Side-chain changes in a nanobody against a Terrabacteria translation initiation inhibitor

The starting design was a 112-residue nanobody (VHH), modelled against a helix and nearby loops of a translation initiation inhibitor from the Terrabacteria group. None of the binders was made or assayed, so all structures and binding effects are predictions.

Target sequence: MSTVTHLNPPELHSSPAYSQATVAEAGRTLYIGGQNGTDRDGVITGGIAEQTAQALRNVLTLLAAAGAGPEHVARLNVYLAAHVDPAEAYAATGPVWGPHPTAVTVLRVAGLGRPEALVEIEATAALG

Starting binder sequence: EVQLVESGGGLVQAGGSLRLSCVASGITISNNVMAWYRQPPGNERDWVATIYKSKTYYADSVKGRFTVSRDNAKNTLYLQMNSLEPEDTATYYCWDLFNEIWGQGTLVTVSS

Co-folded model of the target and the binder:
Amino acid sequence: MSTVTHLNPPELHSSPAYSQATVAEAGRTLYIGGQNGTDRDGVITGGIAEQTAQALRNVLTLLAAAGAGPEHVARLNVYLAAHVDPAEAYAATGPVWGPHPTAVTVLRVAGLGRPEALVEIEATAALG
Amino acid sequence: EVQLVESGGGLVQAGGSLRLSCVASGITISNNVMAWYRQPPGNERDWVATIYKSKTYYADSVKGRFTVSRDNAKNTLYLQMNSLEPEDTATYYCWDLFNEIWGQGTLVTVSS
Repeated sequence: MSTVTHLNPPELHSSPAYSQATVAEAGRTLYIGGQNGTDRDGVITGGIAEQTAQALRNVLTLLAAAGAGPEHVARLNVYLAAHVDPAEAYAATGPVWGPHPTAVTVLRVAGLGRPEALVEIEATAALG
Repeated sequence: EVQLVESGGGLVQAGGSLRLSCVASGITISNNVMAWYRQPPGNERDWVATIYKSKTYYADSVKGRFTVSRDNAKNTLYLQMNSLEPEDTATYYCWDLFNEIWGQGTLVTVSS
């Protein structure tokens, strides 16, 4: 049973990369804190493509710990370091995230909490 | 004024090959993120492959069988599909990240 309904009114532009809005069903909500491209030891390596892929794997790990998958995600927020190529970050998401568009915001920010971080991703999921 | 037009779909037997084309007009596809998606009958669109600069990415279900490429001189994106399976039956769409536009799709039917 889906816990997230996707709203894409025809009056608005459509995109495979995201949904214009989502409606989460009432129930338990999972708030996933911002994930950097950290490995199990907390080390960040690689450029924006590698860090984006790792940050998303960390989101998937947290979803799985709650018995959920990417289809339960109602909201993603993506924060990129100021000089990052956003297109390269986006291109790297397919192998990891797959066909799970949701409501998303992407920002370039002046800095992230860790100086080596190029990306941070937080998510909100509806568990039902 | 801005269009992506897919072609090359058709009926093919399992194990066969097809090459899909996506011709862009009104925009240039060089240095863009271009992708192929597919929509199986009665299902949502699934990501298939992405190309950006010299890098390519593939869904696990098609890796090793499909190859995305582009010809910048012809402003055309390609998807070479080999070793086709009935599960590959879908309408295939090209997608352009920067202009956020879809093509109209081309139907691929793989018979067993």

Numbering runs sequentially along each chain, with no antibody scheme. The binder's Val33 (CDR1), Trp47 (framework), Thr50, Tyr52 and Tyr57 (CDR2), and Leu97 and Phe98 (CDR3) covered the target's alanine-rich helical stretch from Ala87 to Pro95. In CDR2, Lys53 and Lys55 paired with target Asp85 and Glu88. Framework Tyr37 and Trp102, with CDR3 Trp95 and Glu100, met the target loop carrying His13 and Pro16. Each variant was built on the current lead, initially this design, and compared with it.

Variant 1 combined p.Thr50Trp, p.Tyr52Ser and p.Tyr57Arg. All three original residues had touched target Ala91, with Tyr52 also hydrogen-bonding to Asp85 and Tyr57 covering Ala92 and Pro95. After these changes, the binder was predicted to bind far more loosely. It could not be placed reliably. Losing two rings from the helix or crowding position 50 may have been responsible, but the effects were not separable.

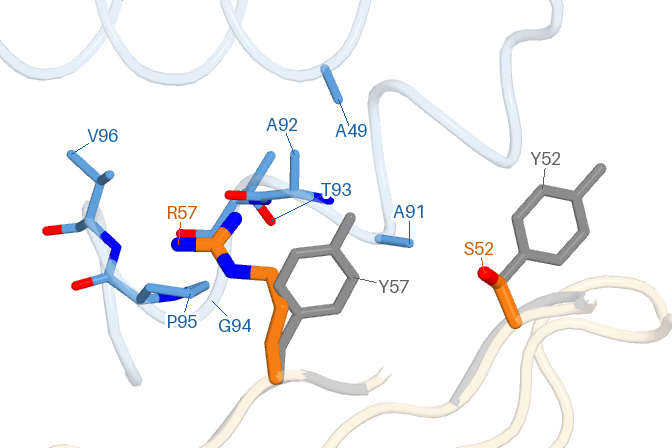
Changes p.Tyr57Arg and p.Tyr52Ser laid onto the earlier pose, with old side chains gray, new ones orange and target residues, including Ala91, Ala92 and Pro95, blue. Only one of the repeated predictions is pictured each time, with dashes for its possible hydrogen bonds; a bond that most other predictions lack is treated as absent in the text.

Variant 2 combined p.Tyr52Phe, p.Tyr57Glu and p.Leu97Ile. The tyrosines had lain around target Ala91, and Leu97 against Ala87 and Tyr90. Relative to the current lead, the changes greatly weakened the modelled association. No dependable binding geometry emerged. A carboxylate facing nonpolar alanines and proline was one plausible cost among several.

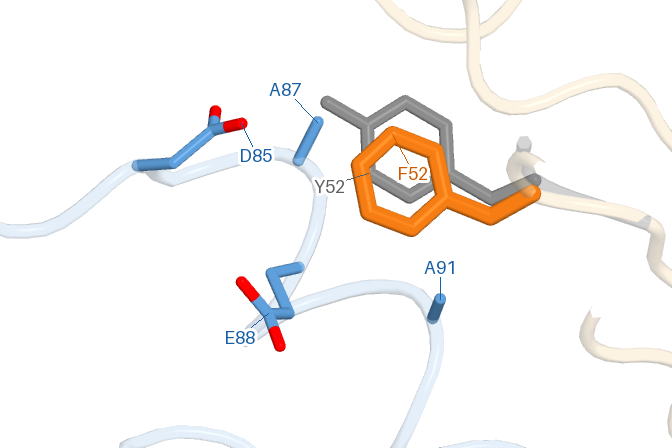
Change p.Tyr52Phe beside target Asp85, Ala87, Glu88 and Ala91.

Variant 3 carried p.Tyr52Phe alone. Tyr52 had hydrogen-bonded to target Asp85 while resting against Ala87, Glu88 and Ala91. This change worsened predicted binding. The binder's placement became uncertain, and since phenylalanine lacks only the hydroxyl, the bond to Asp85 probably mattered.

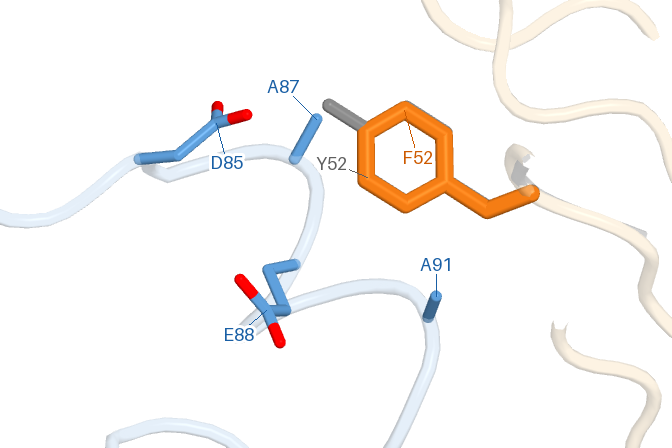
Change p.Tyr52Phe with target Asp85, Ala87, Glu88 and Ala91.

Variant 4 combined p.Thr50Gln, p.Lys53Tyr and p.Leu97Phe. Thr50 had touched target Ala91, Lys53 had paired with Asp85, and Leu97 had met Ala87 and Tyr90. Following these changes, the binder was expected to bind much more weakly. The modelled complex was too uncertain to assign contacts. The missing positive charge may have contributed, as may the added bulk.

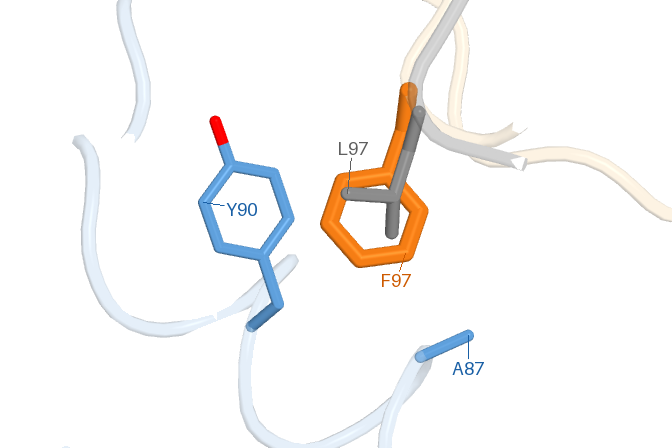
Change p.Leu97Phe beside target Ala87 and Tyr90.

Variant 5 carried p.Tyr52Lys, replacing the ring that lay against target Asp85, Ala87, Glu88 and Ala91. Applied to the current lead, it yielded a far looser binder in the prediction. No trustworthy arrangement was found. Despite the nearby acids, a flexible positive side chain apparently could not replace a flat ring with a hydroxyl.

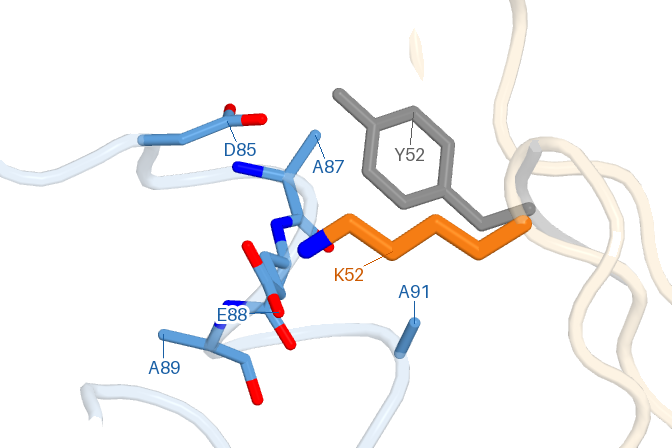
Change p.Tyr52Lys laid onto the earlier pose, near target Asp85, Ala87, Glu88 and Ala91.

Variant 6 carried p.Trp95Tyr. Trp95 had rested on target Ser15 and Pro16. Once the change was made, the computed interaction was undermined. Tyr95 still touched Pro16 and formed a hydrogen bond to Ser15, which apparently did not repay the loss of tryptophan's broader nonpolar face.

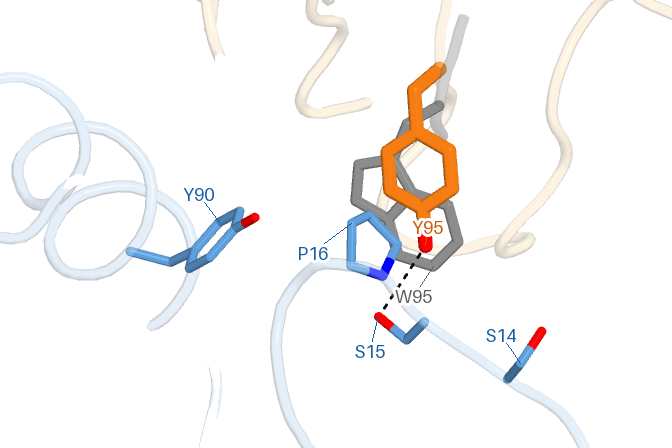
Change p.Trp95Tyr beside target Ser14, Ser15, Pro16 and Tyr90.

Variant 7 carried p.Tyr52Leu, at the tyrosine that linked target Asp85 to the adjoining helix. After this change, the binder was predicted to bind far more loosely. Its position on the target was unresolved. Leucine fared worse than phenylalanine had, suggesting that the aromatic ring mattered as well as the hydroxyl.

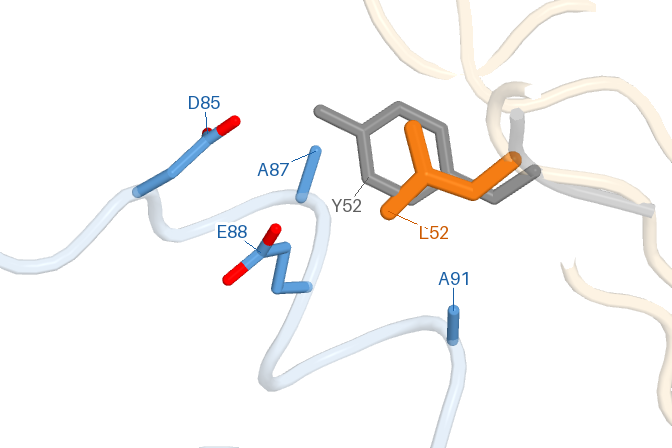
Change p.Tyr52Leu beside target Asp85, Ala87, Glu88 and Ala91.

Variant 8 carried p.Lys55Arg. Lys55 had formed a salt bridge with target Glu88. Relative to the current lead, the change strengthened the predicted association, and it was carried forward. Arg55 paired instead with target Glu50 on another helix, while binder Trp95 lost touch with Ser15. Either the new pairing or the removal of lysine could have helped.

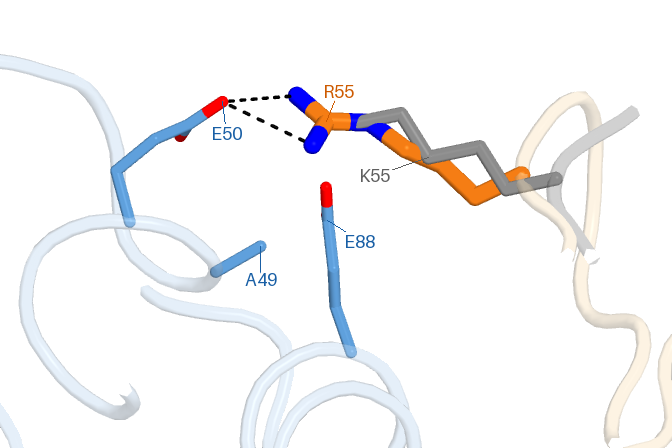
Change p.Lys55Arg with target Ala49, Glu50 and Glu88.

Variant 9 carried p.Trp95Asp. In the current lead, Trp95 touched target Pro16 and Tyr90. The change worsened modelled binding. Asp95 kept only Pro16, although binder Tyr37 gained a hydrogen bond to target Tyr90 and binder Glu100 a contact with Tyr18. As with tyrosine here, a smaller, more polar side chain seemed a poor substitute for the indole.

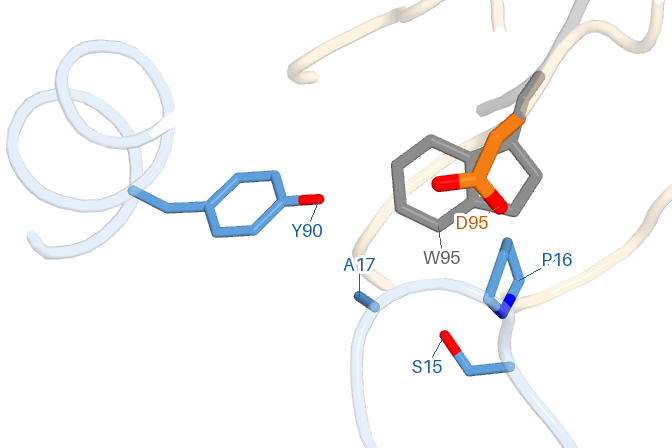
Change p.Trp95Asp beside target Ser15, Pro16, Ala17 and Tyr90.

Variant 10 carried p.Leu97Ala. Leu97 had been leaning on target Tyr90. Following the change, the binder was expected to bind about as strongly as before, and the current lead stood. Ala97 still reached Tyr90, and binder Val33 gained contact with target Ala91, so leucine's extra carbons appeared dispensable.

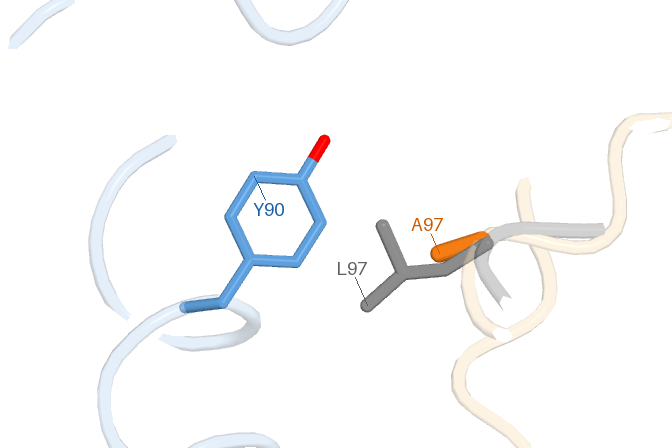
Change p.Leu97Ala beside target Tyr90.

Variant 11 carried p.Leu97Val, at the same contact with target Tyr90. It yielded a binder predicted to be roughly equivalent to the current lead and was not kept. Val97 held that contact, and binder Phe98 joined it. Position 97 seemed indifferent to size among these aliphatic residues.

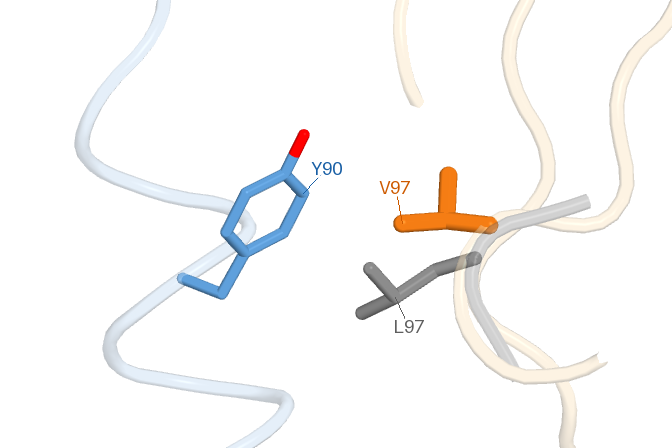
Change p.Leu97Val beside target Tyr90.

Variant 12 carried p.Arg55Pro. Arg55 had paired with target Glu50. Once the change was made, the computed interaction was largely preserved, and the current lead kept arginine. Pro55 made no lasting contact with the target. The Glu50 salt bridge therefore looked unnecessary, and an unlikely sole explanation for the gain in variant 8.

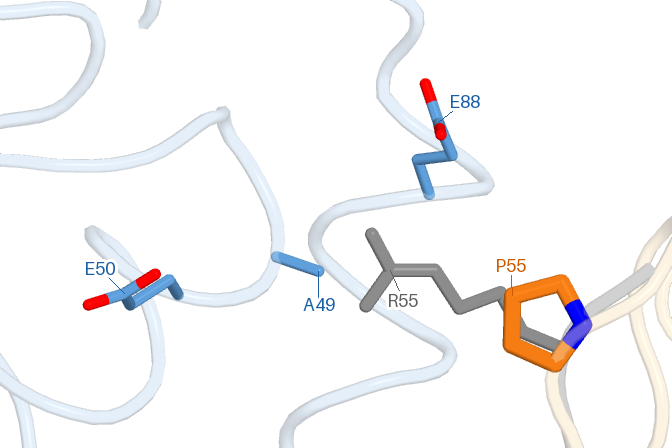
Change p.Arg55Pro with target Ala49, Glu50 and Glu88.

Variant 13 carried p.Lys53Asn. Lys53 had formed a salt bridge with target Asp85. After this change, the binder was predicted to bind far more loosely. It had no well-defined placement. Asparagine is shorter and neutral, so the loss suggested that this charge pair anchored CDR2.

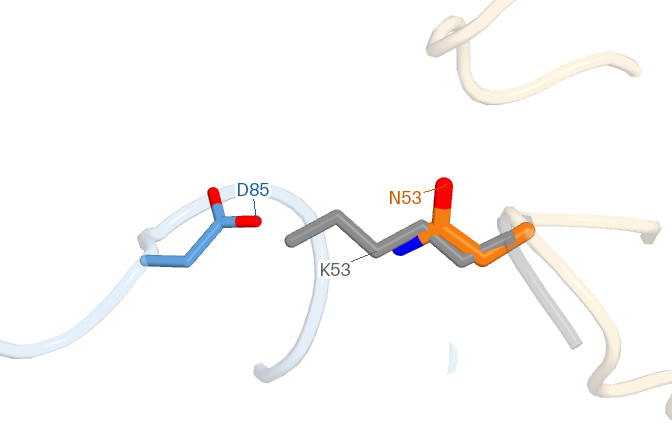
Change p.Lys53Asn beside target Asp85.

Variant 14 carried p.Val33Leu. Val33 had sat against target Ala87 and Tyr90. Relative to the current lead, the change strengthened the modelled association, and it was kept alongside Arg55. Leu33 held both contacts and reached Ala91, while binder Lys53 gained a salt bridge to target Glu88. The longer nonpolar side chain probably filled the space over the small alanines better.

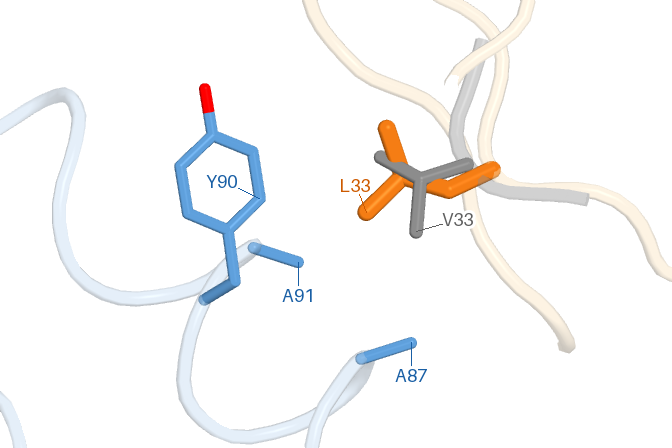
Change p.Val33Leu beside target Ala87, Tyr90 and Ala91.

Variant 15 combined p.Arg55Ser, p.Tyr57Trp and p.Leu97Phe. Arg55 had paired with target Glu50, Tyr57 had covered Ala91, Ala92 and Pro95, and Leu97 had touched Tyr90. Together the changes greatly worsened predicted binding. Ser55 had no stable partner, Trp57 missed Ala92, and binder Lys53 lost Glu88, although Phe97 added Ala87 and binder Tyr37 hydrogen-bonded to Tyr90. The larger rings may have disturbed the fit, but no single change could be blamed.

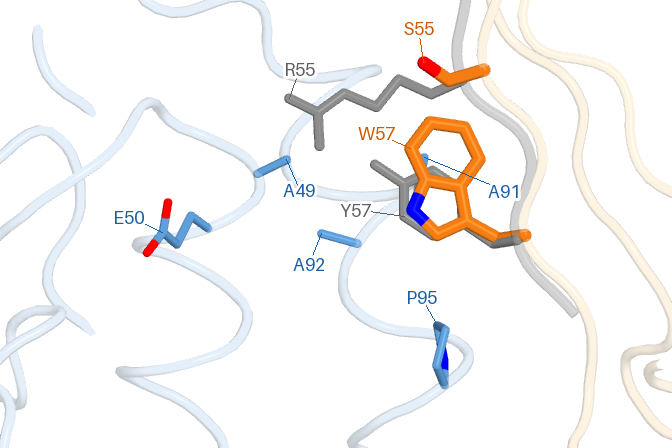
Changes p.Tyr57Trp and p.Arg55Ser with target Glu50, Ala91, Ala92 and Pro95.

Variant 16 carried p.Arg55Lys, replacing the partner of target Glu50 with the original residue. Following the change, the binder was expected to bind more weakly. Lys55 returned to target Glu88 and binder Lys53 lost its bridge there, while binder Tyr37 and Leu97 regained contacts with Tyr90 and Ala87. Since proline had been tolerated, lysine itself may have been unfavorable, perhaps by competing for Glu88.

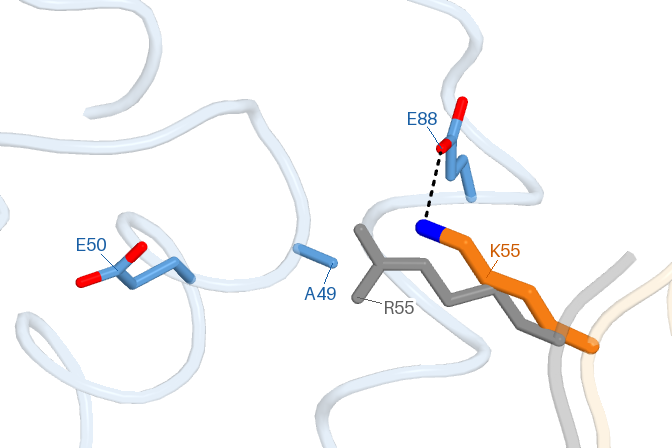
Change p.Arg55Lys with target Ala49, Glu50 and Glu88.

Variant 17 carried p.Glu100Leu. Glu100 had lain against target His13 and hydrogen-bonded to it. The change yielded a binder computed to be about equal to the current lead and was not kept. Leu100 touched His13 without the hydrogen bond, suggesting that neither that bond nor the negative charge was essential.

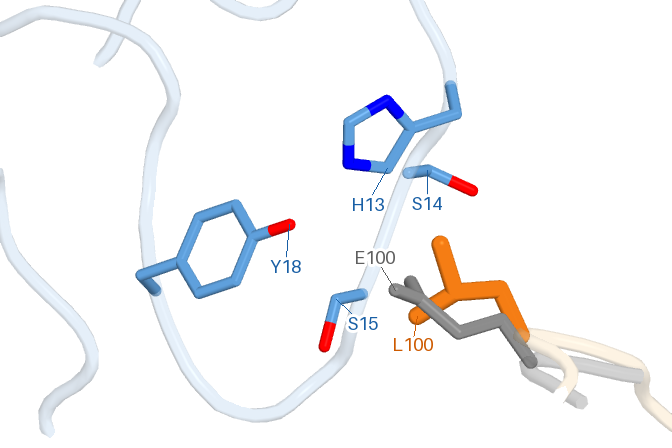
Change p.Glu100Leu beside target His13, Ser14, Ser15 and Tyr18.

Variant 18 combined p.Asn31Ser, p.Leu97Glu and p.Glu100Ser. Asn31 in CDR1 had made no consistent target contact, Leu97 had touched target Tyr90, and Glu100 had hydrogen-bonded to His13. Once the changes were made, the predicted interaction was strengthened, and all three were kept. Ser31 still had no regular partner, Glu97 lay against Tyr90, and Ser100 kept a hydrogen bond to His13. These similar contacts did not explain the gain, which could be credited only to the set.

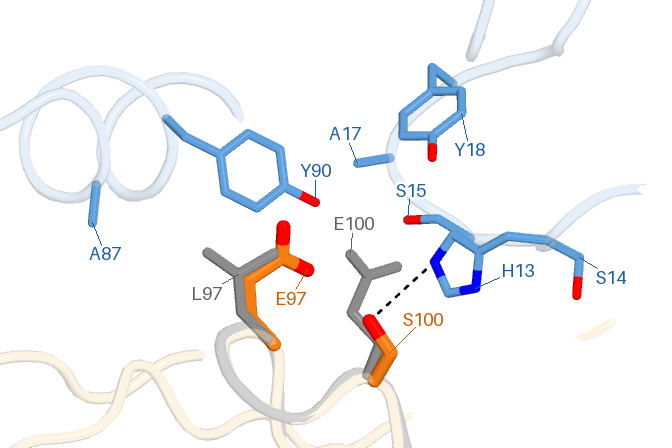
Changes p.Glu100Ser and p.Leu97Glu with target residues including His13, Tyr18, Ala87 and Tyr90.

Variant 18 was the best design overall, carrying p.Asn31Ser, p.Val33Leu, p.Lys55Arg, p.Leu97Glu and p.Glu100Ser. Its predicted binding was far better than that of the starting design, and its interface was modelled with confidence.

Final binder sequence: EVQLVESGGGLVQAGGSLRLSCVASGITISSNLMAWYRQPPGNERDWVATIYKSRTYYADSVKGRFTVSRDNAKNTLYLQMNSLEPEDTATYYCWDEFNSIWGQGTLVTVSS

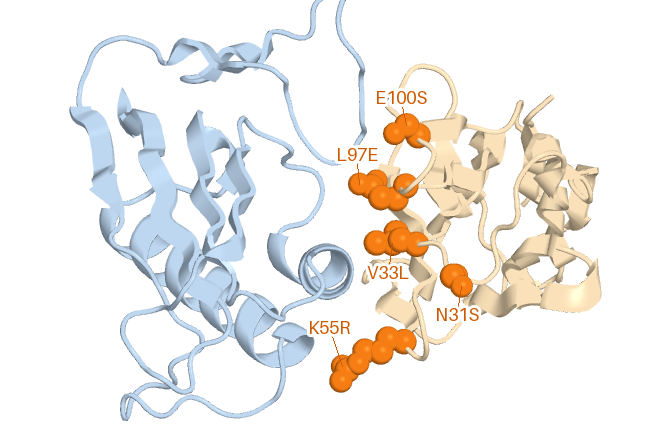
The whole final complex, with the target pale blue, the binder pale orange and side chains that differ from the start as orange spheres.

The predictions favored a binder that covered the target's helix with nonpolar surface and engaged the acids at its start. Binder Tyr52 and Lys53 appeared central, supplying a ring, a hydroxyl and a positive charge around target Asp85 and Glu88. Leucine did better than valine at position 33, over target Ala87, Tyr90 and Ala91. Tryptophan did better than tyrosine or aspartate at position 95, where it joined binder Tyr37 and Trp102 around target Pro16. Binder Trp47 and Tyr57 covered target Pro95, though neither was probed alone.

Other binder positions allowed more freedom. Position 55 did about equally well with arginine or proline, position 97 accepted alanine or valine, and position 100 accepted leucine, while Glu97 and Ser100 were favored as a set with Ser31. The predictions argued against replacing Tyr52, Lys53 or Trp95, and against lysine at position 55. Changes at Thr50 or Tyr57, and phenylalanine or isoleucine at position 97, appeared only in combinations predicted to bind much worse, so they warranted caution although their individual costs remained unknown.